The target was a cyclin-like domain-containing protein from leotiomyceta.

Target sequence: MAPISSAVGHLTNPLLTSQQLIQHRDYDSEDGQSIRYAQAQLTSVAGILLRLPQEVIAQAIVLLQRFLICTRPVDRENFSPRLQSAASIYLAAKSSATPVSPRSIVNVYGYLTSKASCLISLNPSGAPDQPDPTEYIVSEGTYEKERQRLFVCESTILAGLGFDTHVALPHGLALTYLQALGASTPTLCRRVFEHLNGGLLSPQWLYLTHQPNALAVAAIYLAAREIDVKLVEVNWWEVFDVDREDLGFLVLAFGSLENFAAVEREKWEGKALSLD

Starting minibinder: MSLREEARELVEEFLEDDDFIELLARYVDDDDDDDDENVAKVREVLRDVDKDELIEIVERALANQPEISARDIAREVLFFALTSDEFLEKLRRR

Modelled complex:
């Protein structure tokens, strides 16, 4: 399988072809959407506990998604979804202004996948009233084993990506567009970024199938509608090179994320969805 | 109440919370020392921490995880921030 390239420019990403989407659908597992959502959520929360900036977390999630679609399941079956998440974080953080140690990653992921954690909705109930510090820290022997696995998985992801870790993100464009529209109020900006960040968690591959300008415009359209903000120009999305079909699809996709999350929480309540 | 104000209240609450301070003290100690001595060390270092930095970290966590209890995510984010290698170095200097 050919690696994805960023040769198309600074502000754009390589997009999935229809053949790639069909091929993935044909071999996706029965719980594949649940696993992808949980894996993206794990990646996001882990990045927060590692105190990474949102752009690094977003990059990690996109790189992970590119790896998942570009590799056959048999070629990555030795790496659990949890390990794939950790390796994607490590890869994205290494090239950032905020690198993190492998030990910090192993400890955070050990905590998040333990019974002590209440931060991921897929853990069974029964978290202890008083956390034990040893539940947050893995033993030296466990750390050495996990570190080796982390490095192997990171190398596999990087090779699968063709050694190209560039990701164009919509967040900066969204702010620029809001300023151009005269609508960059704190309330609207916050809601726009909530939609963009929620879209990273979606199992629909939104960041792999649409360019950053379309994602930004759709998030603005939805947020403005929710807050009852009138944007002054008719068909303003066309100014930013977004057509009505893409806008309509993305607005529905962003608008459905809160319901999807609620359905997943109900579906897995009292059950274990393993990312190991 | 704004997310920054909520984050500030949570940071200030946890930095004075005896249970949280005892948790940090147990994590820092190698099992040699009296728990009261380690608690005193942690309290002293916490007086000098950059509260604005902690507030920013908690605020980001609250913004990114609205589905999780604000108190729960703040506690865990603060635990990992205050048990980082940077923080442990500050404790060793005192």
């Amino acid at each position: 399988m050919a690696p994805i390239s960023s040769a198309v420019g600074h502000l754009t990403n390589p997009l999935l072809t229809s053949q790639q989407l069909i091929q993935h659908r044909d071999y996706d597992s029965e719980d594949g959407q649940s696993i992808r959502y949980a894996q993206a959520q794990l990646t996001s929360v882990a990045g927060i506990l590692l105190r990474l900036p949102q752009e690094v977390i977003a990059q990690a999630i996109v790189l992970l998604q590119r790896f998942l679609i570009c590799t056959r399941p048999v070629d990555r079956e030795n790496f659990s979804p949890r390990l794939q998440s950790a390796a994607s974080i490590y890869l994205a953080a290494k090239s950032s202004a905020t690198p993190v140690s492998p030990r910090s990653i192993v400890n955070v992921y050990g905590y998040l996948t333990s019974k002590a954690s209440c931060l991921i909705s897929l853990n069974p109930s029964g978290a202890p009233d008083q956390p034990d510090p040893t539940e947050y820290i893995v033993s030296e022997g466990t750390y050495e084993k996990e570190r080796q696995r982390l490095f192997v998985c990171e190398s596999t992801i990087l090779a699968g990506l063709g050694f190209d870790t560039h990701v164009a993100l919509p967040h900066g464009l969204a702010l620029t567009y809001l300023q151009a529209l005269g609508a960059s109020t704190p309330t609207l900006c916050r809601r726009v970024f909530e939609h963009l960040n929620g879209g990273l968690l979606s199992p629909q591959w939104l960041y792999l199938t649409h360019q950053p300008n379309a994602l930004a415009v759709a998030a603005i359209y939805l947020a403005a509608r929710e807050i009852d903000v009138k944007l002054v120009e008719v068909n303003w999305w066309e100014v930013f090179d977004v057509d009505r079909e893409d806008l309509g699809f993305l607005v529905l996709a962003f608008g459905s994320l809160e319901n999807f999350a609620a359905v997943e929480r109900e579906k897995w309540e009292g059950k274990a969805l393993s990312l190991d | 109440m704004s997310l920054r104000e909520e984050a500030r209240e949570l940071v200030e609450e946890f930095l004075e919370d005896d249970d949280f301070i005892e948790l940090l003290a147990r994590y820092v100690d190698d099992d040699d020392d009296d728990d009261d001595e380690n608690v005193a060390k942690v309290r002293e270092v916490l007086r000098d921490v950059d509260k604005d930095e902690l507030i920013e970290i908690v605020e980001r966590a609250l913004a990114n995880q609205p589905e999780i209890s604000a108190r729960d995510i703040a506690r865990e984010v603060l635990f990992f921030a205050l048990t980082s290698d940077e923080f442990l170095e500050k404790l060793r200097r005192r």

All structures and binding outcomes described here were computed, not measured.

The first design made the change F80S in binder helix 5, where F80 lay against target L49, V108 and Y111 and made a backbone hydrogen bond to R51. The resulting binder was predicted to be looser than the starting one. Serine kept only the L49 contact, suggesting that this hydrophobic patch needed a larger side chain.

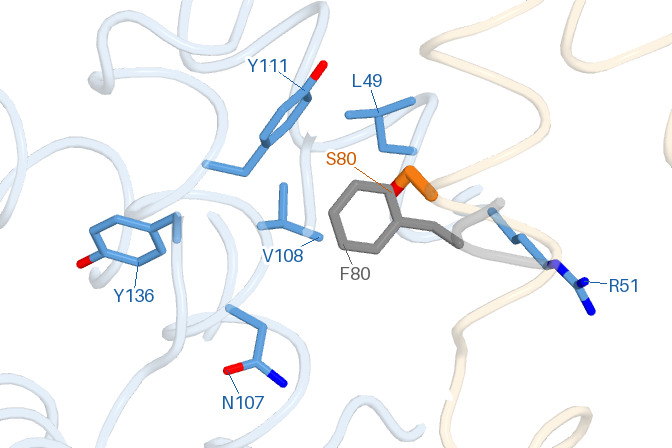
F80S beside target L49, V108 and Y111, with the old side chain gray, the new one orange and target residues blue. Each close-up shows one of several predicted models, with close polar atoms joined by dashes; the text follows the consensus of the predictions, so the two can differ.

Further along helix 5, S84 only grazed target R51. With S84Y, the binder ranked above the starting design in predicted binding. Tyrosine reached target S104 and N107, hydrogen bonding to the latter, and the pose shifted, with binder E53 gaining a salt bridge to target R51. The longer reach probably helped, and this became the best design so far.

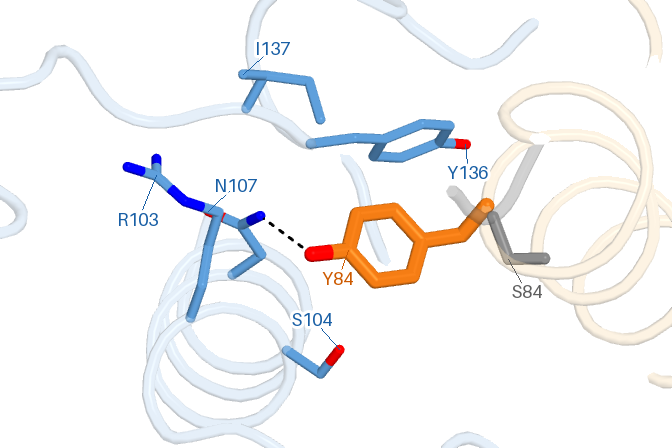
S84Y near target S104 and N107, with the old binder laid onto the new pose.

In binder helix 4, N64 hydrogen bonded to target S44. After N64E, predicted binding was about unchanged. Glutamate kept that bond, so either side chain apparently served here. The change was not kept.

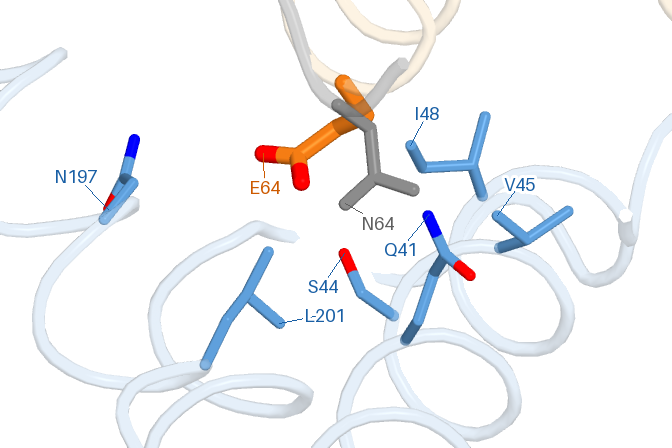
N64E with target Q41, S44 and I48.

D72, in binder helix 5, made only glancing contact with target C118. Following D72Y, the modelled complex was less stable than that of the best design so far. Tyrosine met target C118 and A127 and hydrogen bonded to the backbone of A116 and C118. However, the pose shifted and binder E76 traded its bond to target S117 for one to Y136, a rearrangement that may have outweighed the gains.

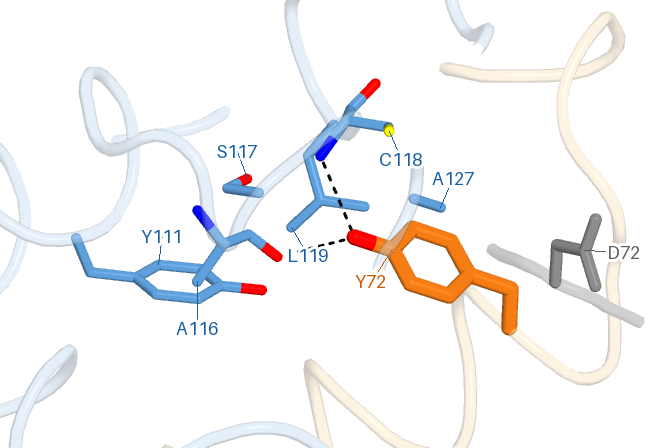
D72Y with target A116, C118 and A127.

R60, in binder helix 4, rested on target I48 and hydrogen bonded to Q54 and the backbone of L52. The prediction was that R60N weakened binding. Asparagine found no lasting contact, and the binder moved. It was probably too short to replace arginine, which offers both a nonpolar stem and a far-reaching hydrogen bond donor.

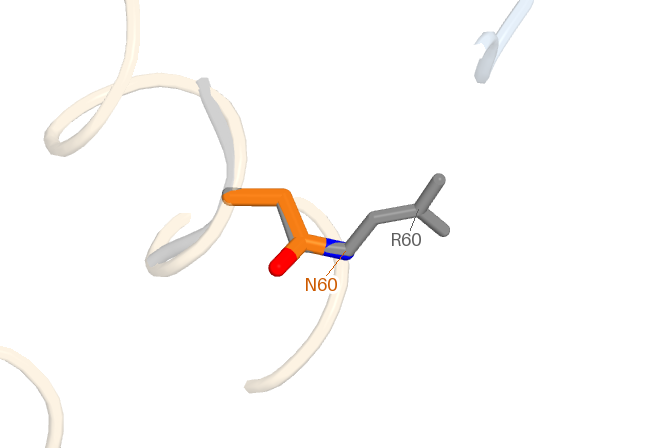
R60N, with the old binder superimposed on the new pose.

The binder's loop residue E67 leaned against target R265. In the model, E67D appeared to leave the binder no better or worse at binding. Aspartate preserved the negative charge and the contact and formed a salt bridge with R265, without evident benefit. E67 stayed.

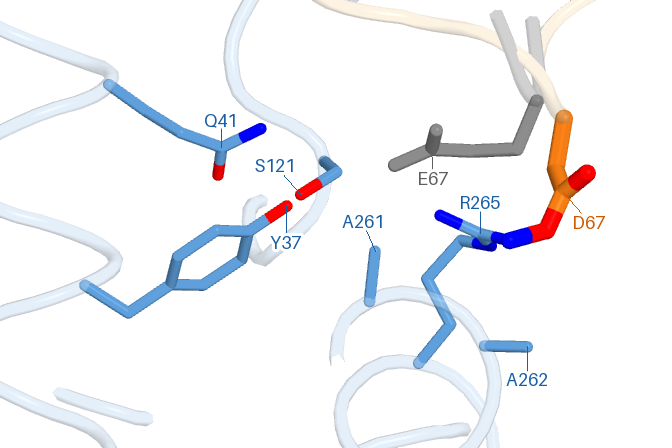
E67D with target Q41, S121 and R265.

The next design tested I68L in the same loop, where isoleucine touched target C118. The resulting binder was predicted to be about as tight as the best design so far. Leucine contacted target L119 and S121 instead, apparently an even exchange between similar hydrophobic side chains, and was not carried forward.

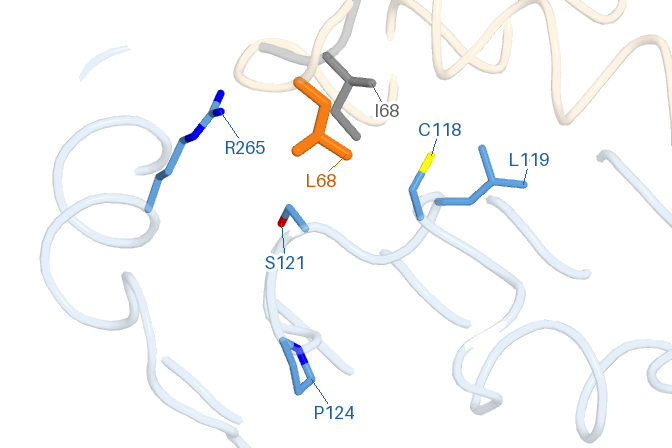
I68L with target C118, L119 and S121.

Binder Y84 sat against target S104 and N107 and hydrogen bonded to N107. With Y84N, predicted binding ranked below that of the best design so far. Asparagine only brushed target R51, as serine had, and the pose shifted. A small polar group evidently could not substitute for the reach and surface of the ring.

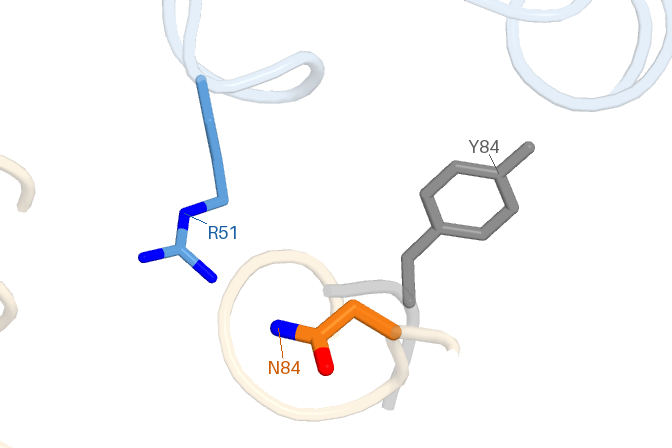
Y84N near target R51, with the old binder overlaid on the new pose.

I57, in binder helix 4, nestled against target I48. After I57G, predicted binding was reduced. Glycine scarcely reached I48, and binder R75 lost a hydrogen bond to the backbone of target D129. Lost hydrophobic packing was a likely cause, although glycine also tends to destabilize helices.

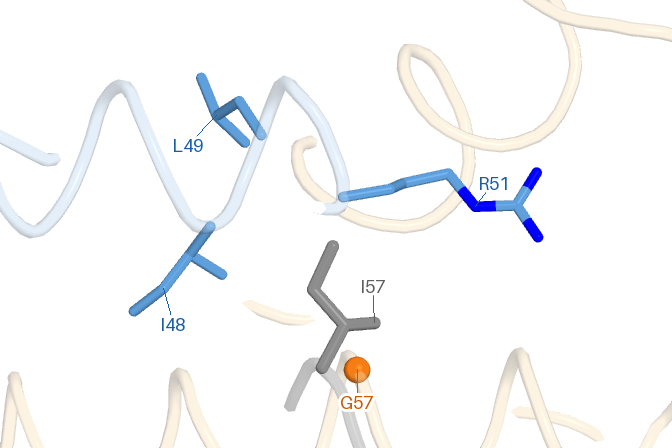
I57G with target I48, L49 and R51.

E67K reversed the charge of the binder loop residue that touched target R265. Following this change, the complex was computed to be less stable. Lysine still met R265, while binder L23 and R26 lost contacts with target P131 and Q130, respectively. Since glutamate and aspartate had fared alike, repulsion between positive charges was a plausible explanation.

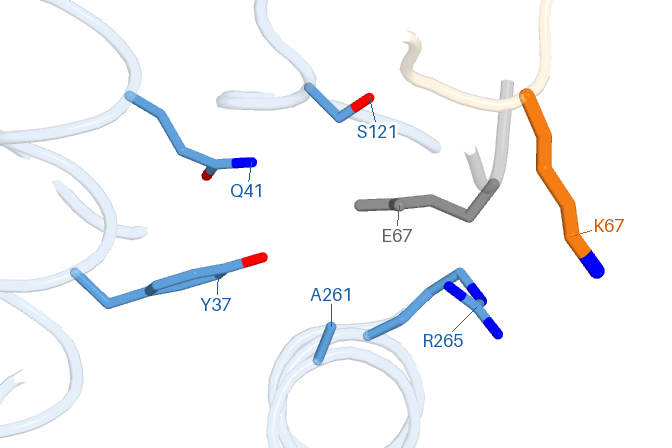
E67K with target Q41, S121 and R265.

E76, in binder helix 5, lay among target Y111, S117, C118 and L119, hydrogen bonding to Y111, S117 and the backbone of C118. The prediction was that E76D strengthened binding. Aspartate kept all these contacts and added a backbone hydrogen bond to Y111, while binder N64, R75 and F79 gained packing against target I48, P131 and Y111, respectively. The shorter acid may have let the helix settle more snugly. S84Y+E76D became the best design so far.

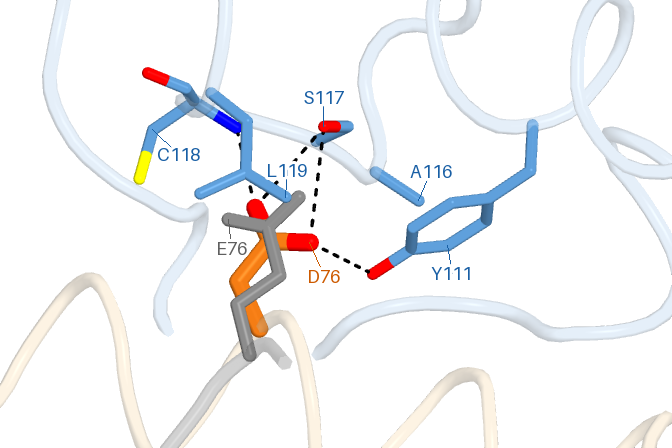
E76D with target Y111, S117, C118 and L119.

N64E was then tried on this background, where binder N64 both hydrogen bonded to target S44 and touched I48. In the model, the change appeared to leave the binder worse at binding. Glutamate kept both contacts, so these did not explain the result, although binder Y84 moved from target Y136 to S104. Because N64E had earlier been neutral, its effect seemed to depend on the surrounding design.

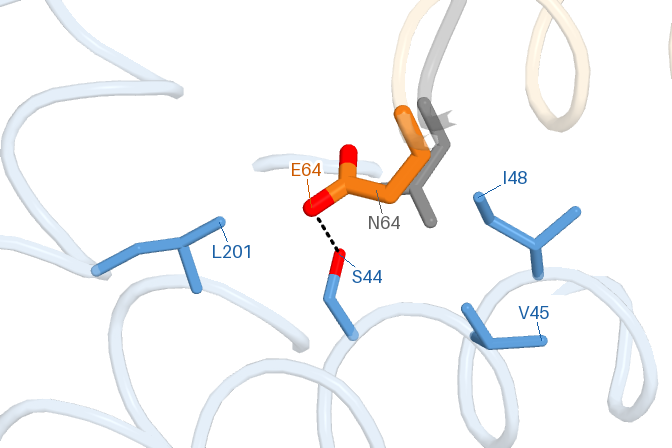
N64E with target S44, V45 and I48.

Another design tested V77L in binder helix 5, where valine fitted against target L49 and L119. The resulting binder was predicted to be far looser than the best design so far. Leucine had the same partners, but binder N64 lost its packing against target I48, as did binder F79 against target Y111. The extra bulk may have wedged apart a closely fitted interface.

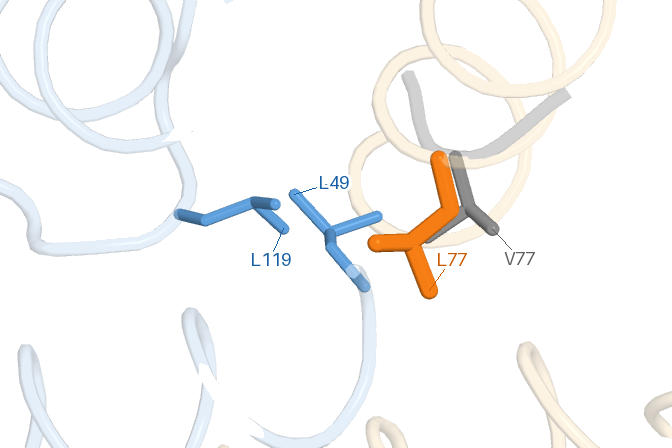
V77L with target L49 and L119.

R26, in binder helix 2, only skimmed target Q130 and P131. With R26A, the binder ranked alongside the best design so far in predicted binding. Alanine made no persistent contact, and binder R75 and F79 lost packing against target P131 and P133, respectively. The arginine appeared dispensable, but the change was not kept.

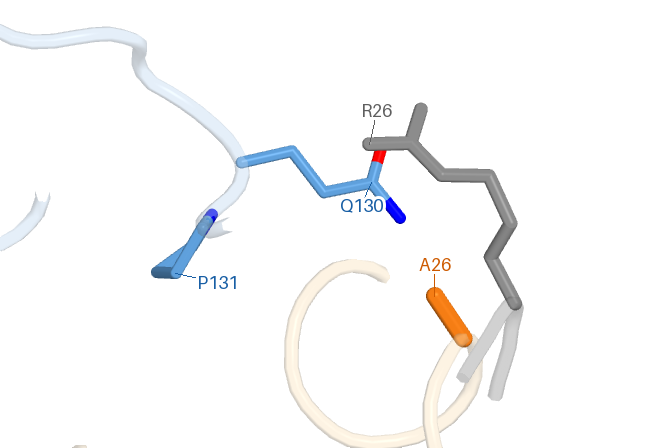
R26A with target Q130 and P131.

Binder F80 still covered target L49, V108 and Y111. After F80A, predicted binding was greatly reduced. Alanine touched L49 and Y111 but missed V108, and binder Y84 lost contact with target Y136. Together with F80S, this suggested that a small residue, polar or not, left the patch underfilled.

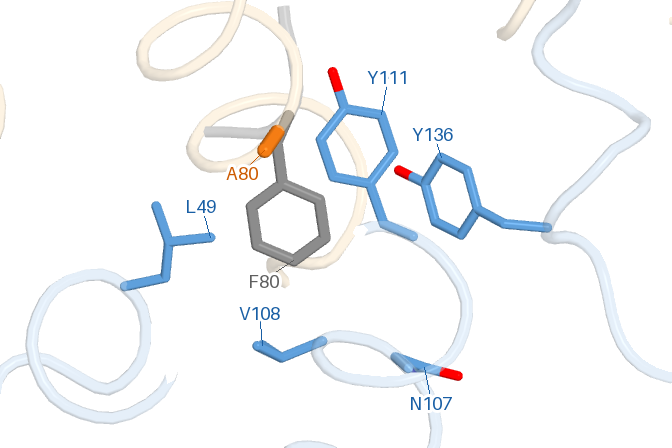
F80A with target L49, V108 and Y111.

The best design overall was S84Y+E76D, which ranked far above the start in predicted binding and had a confidently modelled interface.

Final sequence: MSLREEARELVEEFLEDDDFIELLARYVDDDDDDDDENVAKVREVLRDVDKDELIEIVERALANQPEISARDIARDVLFFALTYDEFLEKLRRR

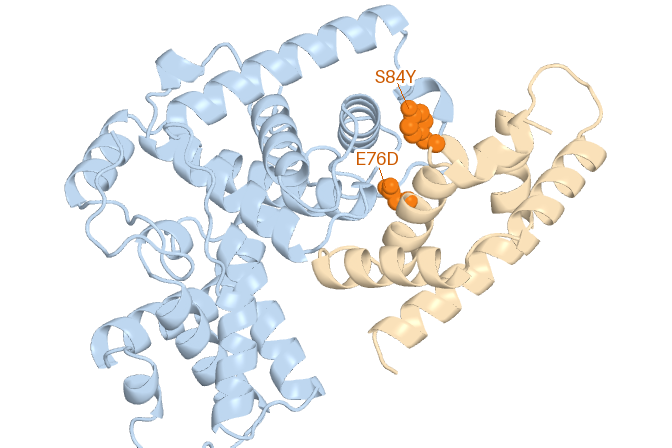
The whole final complex, with the target pale blue, the binder pale orange and the side chains changed by S84Y+E76D as orange spheres.

The predictions favored a closely fitted hydrophobic center: a large aromatic at binder position 80 against target L49, V108 and Y111, a compact valine at 77 against L49 and L119, and a nonpolar side chain at 57 against I48. Around it, they favored a short acid at binder position 76 for target Y111, S117 and C118, tyrosine at 84 to reach N107, and a long arginine at 60 to span I48 and the backbone of L52.

Either acid was tolerated at binder position 67, as were leucine at 68 and alanine at 26, while asparagine was the safer choice at 64. The predictions argued against small replacements at 57, 60, 80 or 84, added bulk at 72 or 77, and a positive charge facing target R265.